The starting design was a 67-residue minibinder of three helices, modelled against a largely hydrophobic surface of Centromere protein X from Percomorphaceae.

Target sequence: MAESDIEVTFRKETVGKLISSFFKEDKSRLSVEATLLVAEMLKIFVQEATVRSQKQAECEDCDRVDIEHFEKILPQLLLDF

Starting design: SLPIKIIDALKKFVKEIVSDNLRDKALSLLDTLKKLIEESDDPVGQETIAAVGLFIVWIMFKKSDNQ

Backbone model:
Amino acid sequence: MAESDIEVTFRKETVGKLISSFFKEDKSRLSVEATLLVAEMLKIFVQEATVRSQKQAECEDCDRVDIEHFEKILPQLLLDF
Amino acid sequence: SLPIKIIDALKKFVKEIVSDNLRDKALSLLDTLKKLIEESDDPVGQETIAAVGLFIVWIMFKKSDNQ
């Protein structure tokens, strides 16, 4: 059964920690403001991925969204952003 | 679990689409994120880790994409 709700909540501290670990040089540390912006981008990104995966499942006459639908929309999603 | 399935889907995408010079870095990152998800008992934290994985794959894909 497909879910139509697109409520996304992320742990901002986890976002900041992970992104900062990938930029291990001191000059690449994220400010609090940059961390919040990244968290908002992640929310929008995931919401769009969810919507596109749901539409893909509908186009294939599937009752539920499955990971293969996400796999199919992923290349175009990444190109569009 | 859905967060793990998302990481595995991202690994499949990286193997097929991302260029060889960034592919090993992306796969190593995704394996690290997968371990963090497996060690976490926080569902929101697990979803956050998977979302960061998607974002980093997006960055690596854009760097390899010649438009």

Helix 3 supplied most of the interface, running from the target's F10 and R11, past M41, L42 and F45, to L78, L79 and F81. Helix 1 lay along the target from I67 to L78, and helix 2 rested against its L18 and F22. Salt bridges joined binder K12 to target E71 and binder D42 to target R11. All structures, and all judgments of whether a mutation helped, hurt or left binding alone, were computed rather than measured.

The first step, L29A in helix 2, came out ahead of the starting design in the prediction. The alanine still touched target F22, as the leucine had, but binder T32 and L33 now reached that ring too, and binder I56 met target F23. The smaller side chain may have let its neighbors settle closer to this aromatic patch. L29A was carried forward as the running best.

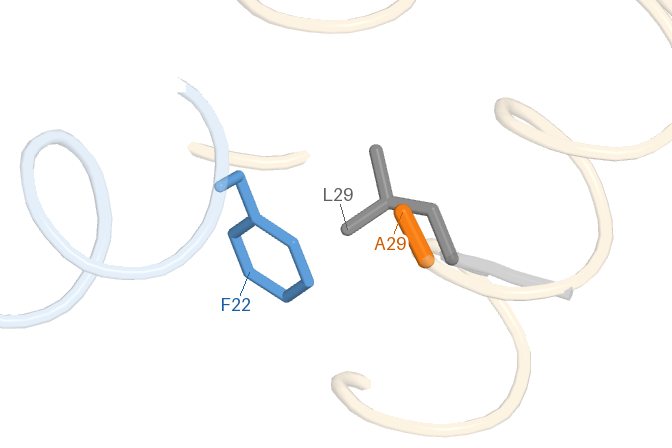
L29A beside target F22, with the old side chain in gray, the new one in orange and the target in blue. In every panel, a dashed line is a polar contact in that particular model; the description keeps to bonds found in a majority of the models.

A51T, in helix 3, ranked lower than the running best and was dropped. The alanine had sat against target F10 and L42, whereas the threonine variant could not be placed with confidence. A branched side chain with a hydroxyl group is plausibly too bulky and too polar for a hydrophobic spot occupied by a methyl.

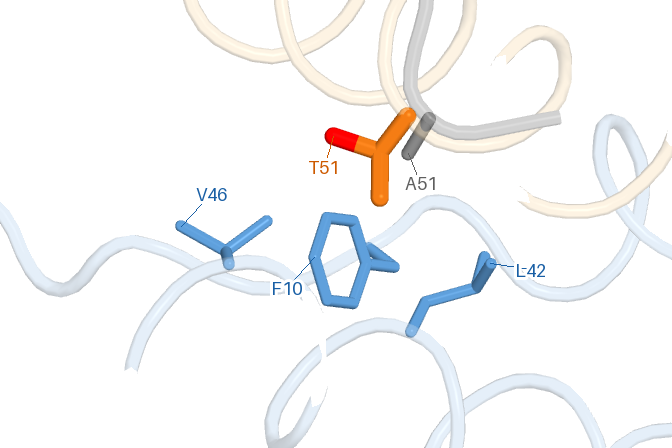
A51T with target F10, L42 and V46.

Back in helix 2, L33A was disfavored by the calculation. The leucine had spanned target L18 and F22, but the alanine made no lasting contact, and binder T48 also stopped packing against target R11. Unlike the same substitution at position 29, this one appears to have removed useful hydrophobic surface with nothing in return. L33 stayed.

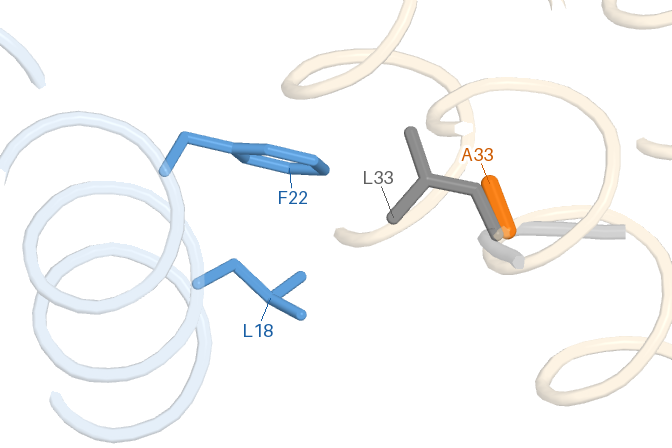
L33A with target L18 and F22.

The next step, A9R in helix 1, came out behind in the prediction. Alanine had nestled among target I67, F70 and E71. Arginine kept I67 and formed a salt bridge with E71, but lost F70. Since binder K12 already paired with that glutamate, another charge probably added too little to make up for the loss of a close fit, and the alanine was retained.

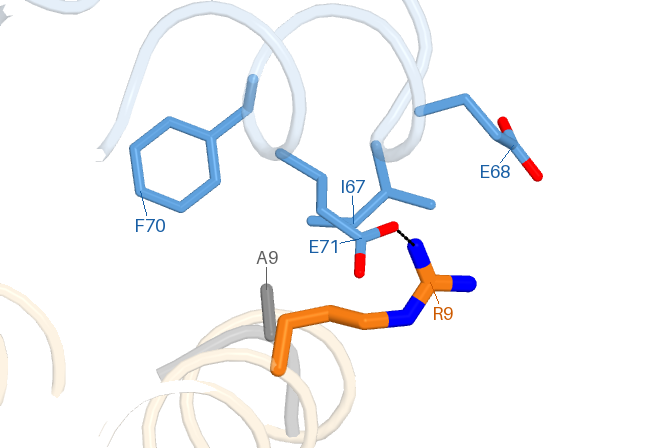
A9R among target I67, E68, F70 and E71.

F55K, in the middle of helix 3, was predicted to impair binding severely. In the running best, the phenylalanine lay among target I19, F23, M41 and L42, and with lysine there was no reliable model of the complex. The likely cost was both the loss of a large ring and the introduction of a charge into nonpolar surroundings. The mutation was discarded.

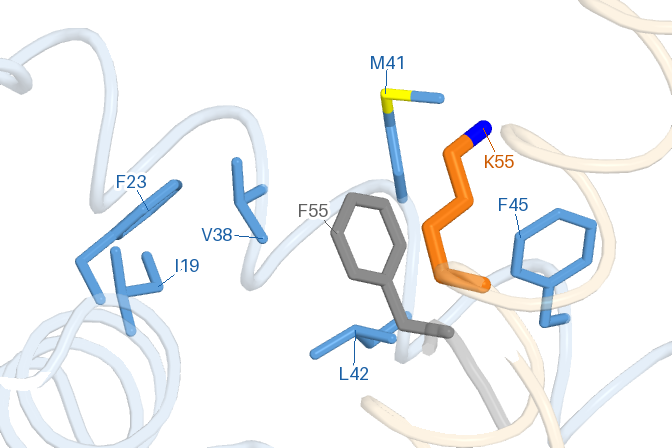
F55K with target I19, F23, V38, M41, L42 and F45.

One residue along, I56M ranked lower and was also set aside. Isoleucine had touched both F22 and F23 of the target, while methionine held only F22. A new contact between binder I6 and target F70 did not make up the difference. The compact, branched isoleucine may fit these adjacent rings better than a flexible chain does.

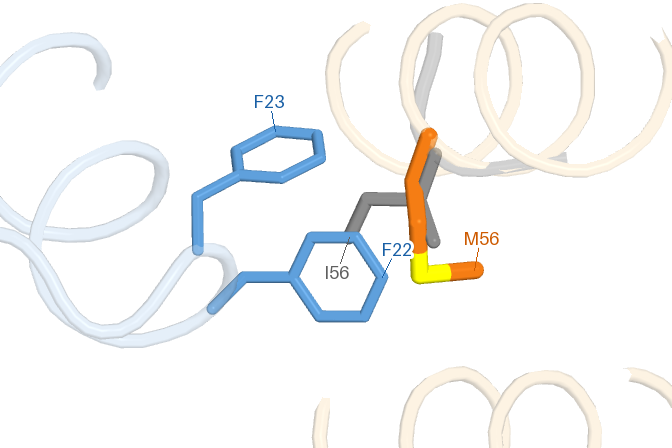
I56M beside target F22 and F23.

The calculation disfavored K12E, a charge reversal in helix 1. The lysine's salt bridge to target E71 disappeared, the glutamate found no stable partner, and binder T48 lost its packing against target R11. An attraction had presumably become a repulsion between acidic side chains, and the running best kept its lysine.

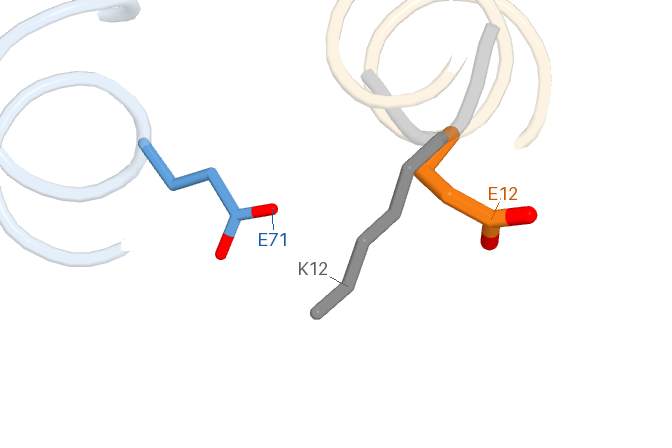
K12E with target E71.

E47L, early in helix 3, left the ranking essentially unchanged. The glutamate had only grazed target F10, and the leucine did no more than brush V8 and F10, while binder T48 again ceased to pack against target R11. This position seems too peripheral for added hydrophobicity to count for much. The mutation was not carried forward.

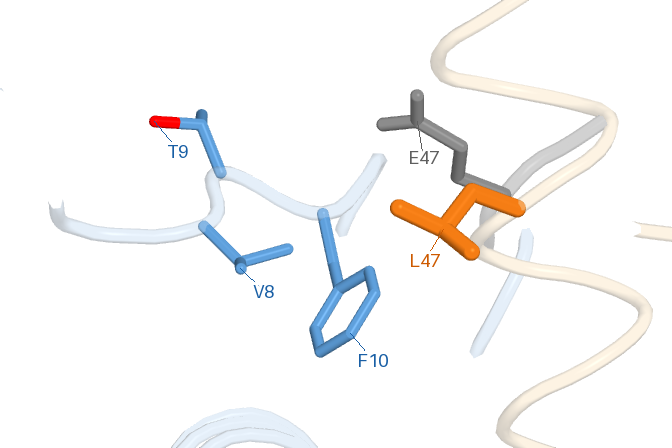
E47L near target V8, T9 and F10.

With L54V, further along helix 3, the design came out behind in the prediction. Leucine had leaned on target F45, and the valine variant's placement was too uncertain for its contacts to be read. Valine is shorter and less comfortable in a helix, so either lost reach or a less stable helix could be responsible. Leucine remained.

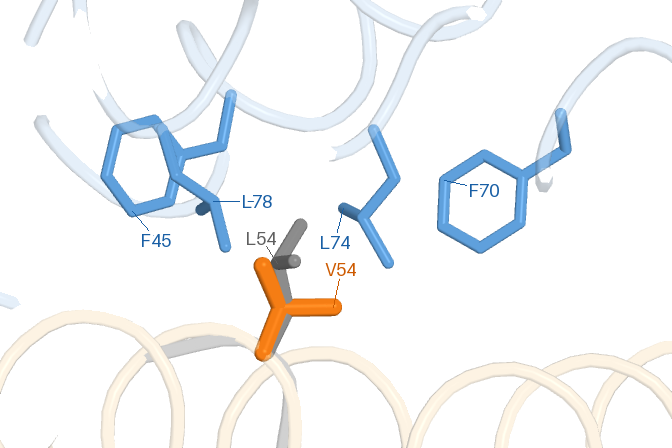
L54V with target F45, F70, L74 and L78.

D42Y, in the loop before helix 3, was predicted to impair binding and was not kept. The aspartate had formed a salt bridge with target R11, and no trustworthy binding mode emerged for the tyrosine variant. An aromatic ring can stack against arginine, but here it apparently could not stand in for the negative charge.

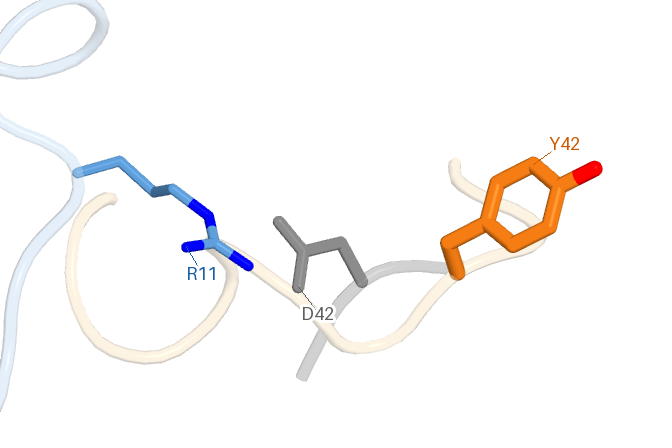
D42Y near target R11, with the variant laid onto the earlier design's pose.

W58I, in helix 3, ranked below the running best. The tryptophan had stretched across target M41, F45, L78 and F81, and with isoleucine the binder's position on the target was uncertain. Hydrophobicity alone seems insufficient at this site, probably because isoleucine cannot cover the area of an indole ring. The tryptophan was retained.

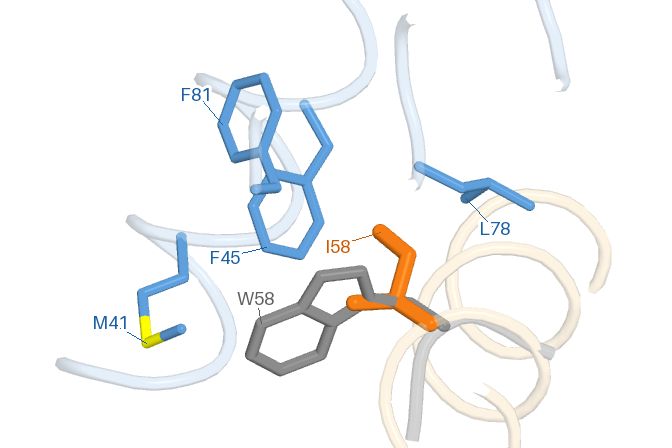
W58I among target M41, F45, L78 and F81.

D65L, at the far end of helix 3, came out far ahead in the prediction. The aspartate had made no consistent contact and the leucine only skimmed target L79, so the contacts do not explain a gain this large. Leucine may have steadied the end of the helix, or it may have helped to remove a negative charge near the target's hydrophobic and acidic C-terminus. D65L joined L29A in the running best.

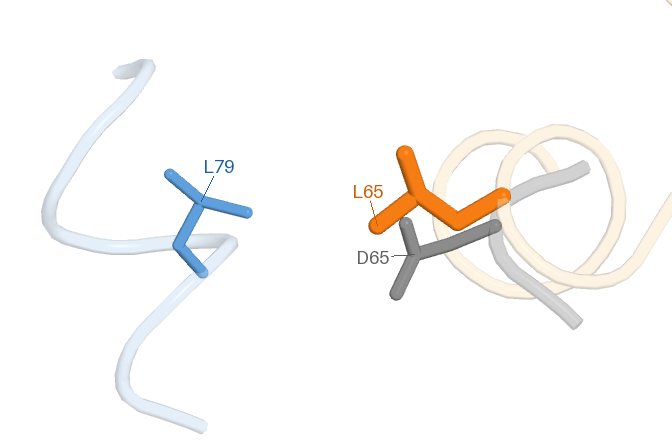
D65L near target L79.

K5E, in helix 1, ranked about level with this new running best and was not adopted. Both lysine and glutamate lay against target I67. That contact probably uses the aliphatic part of the side chain, which both residues have. This would explain why a charge reversal was tolerated here but not at binder position 12, where the charge had a partner.

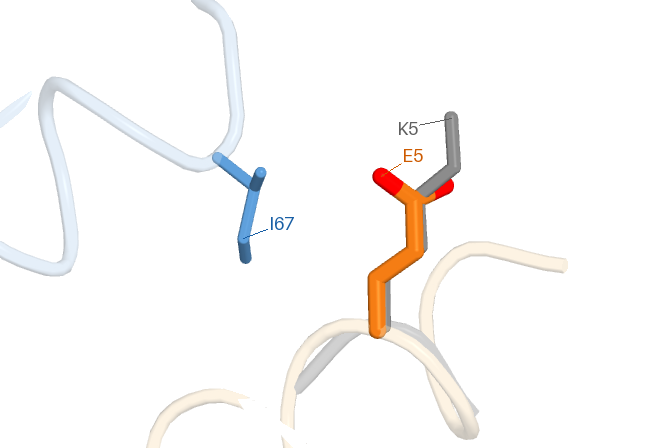
K5E beside target I67.

The following step, W58K, was strongly disfavored by the calculation. In the running best, the tryptophan covered target M41, F45, L78 and F81 and also hydrogen-bonded to the backbone of L78. Lysine retained only F45 and F81, and binder K62 lost its hydrogen bonds to the backbone of target L78 and L79. Together with W58I, this suggests that the broad indole both fills the site and helps hold the end of helix 3 against the target. W58 stayed in place.

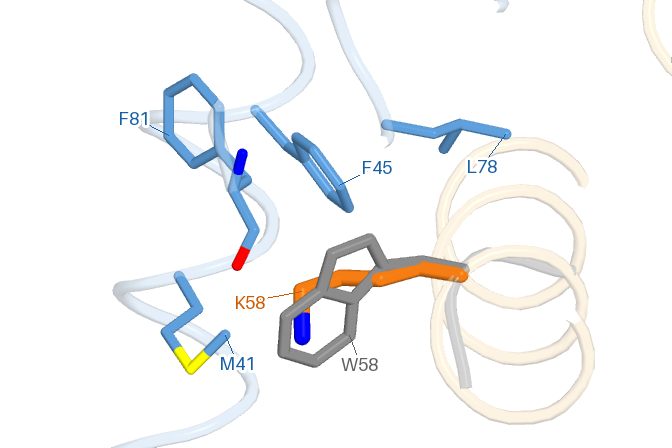
W58K with target M41, F45, L78 and F81.

I49L, a swap of isomers in helix 3, ranked lower. Isoleucine had made only glancing contact with target T14 and L18. Leucine pressed more firmly on L18, but the neighboring binder T48 no longer packed against target R11. The altered shape may have nudged this part of the helix, though E47L lost the same T48 contact without a penalty, so the explanation is incomplete. Isoleucine was kept.

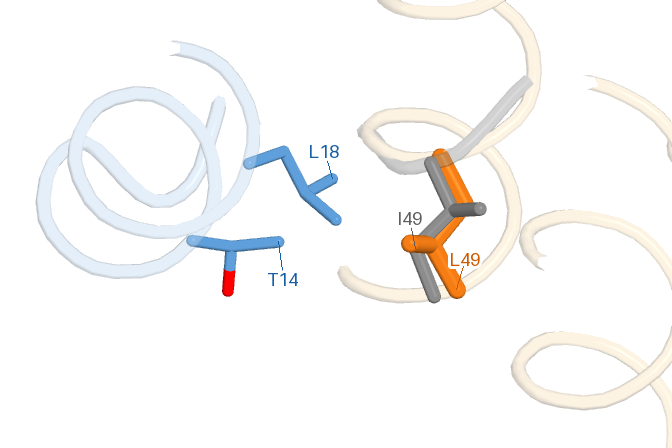
I49L with target T14 and L18.

I17Y, in helix 1, was predicted to improve binding. The isoleucine had made no sustained contact, whereas the tyrosine lay against target P75, and binder F55 picked up a contact with target V38. Aromatic rings often stack well on proline, and the longer side chain probably extended the interface at its edge. The mutation was added to the running best.

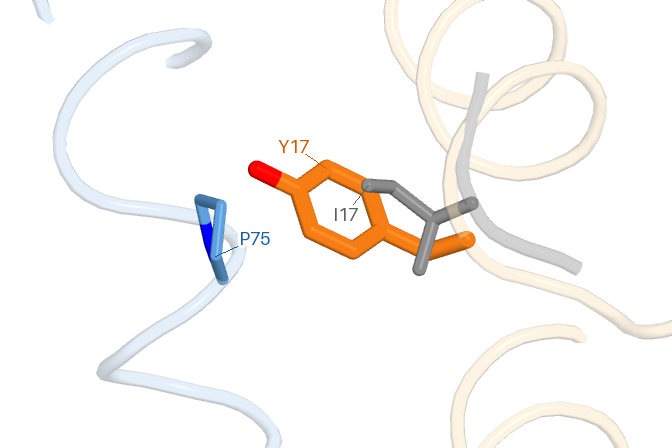
I17Y beside target P75.

The best design overall was I17Y/L29A/D65L, which ranked far higher than the start and had a confidently predicted interface.

Final design: SLPIKIIDALKKFVKEYVSDNLRDKALSALDTLKKLIEESDDPVGQETIAAVGLFIVWIMFKKSLNQ

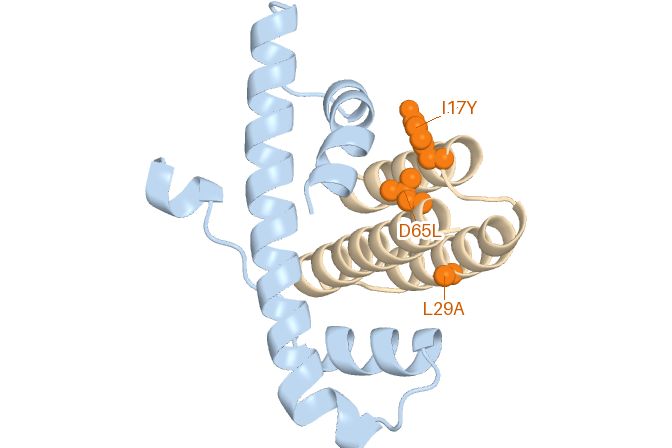
The whole final complex, with the target in pale blue, the binder in pale orange and the side chains of I17Y/L29A/D65L as orange spheres.

Against this target, the predictions favor a hydrophobic helix anchored by large aromatic side chains: binder F55 among target I19, V38, M41 and L42, and binder W58 across target M41, F45, L78 and F81. Around these anchors, shape matters. The calculation preferred leucine at binder positions 33 and 54, isoleucine at 49 and 56, and alanine at 9, 29 and 51, where the helices seem to need a close approach. At the edges, it favors a positive charge at binder position 12 for target E71, a negative one at 42 for target R11, tyrosine at 17 for target P75, and leucine over aspartate at 65. Binder positions 5 and 47 each tolerated the one substitution tried. The predictions weigh most heavily against putting lysine at either aromatic anchor, and they also disfavor removing the salt bridges, enlarging the alanines and shortening the hydrophobic side chains at 33, 54 and 58.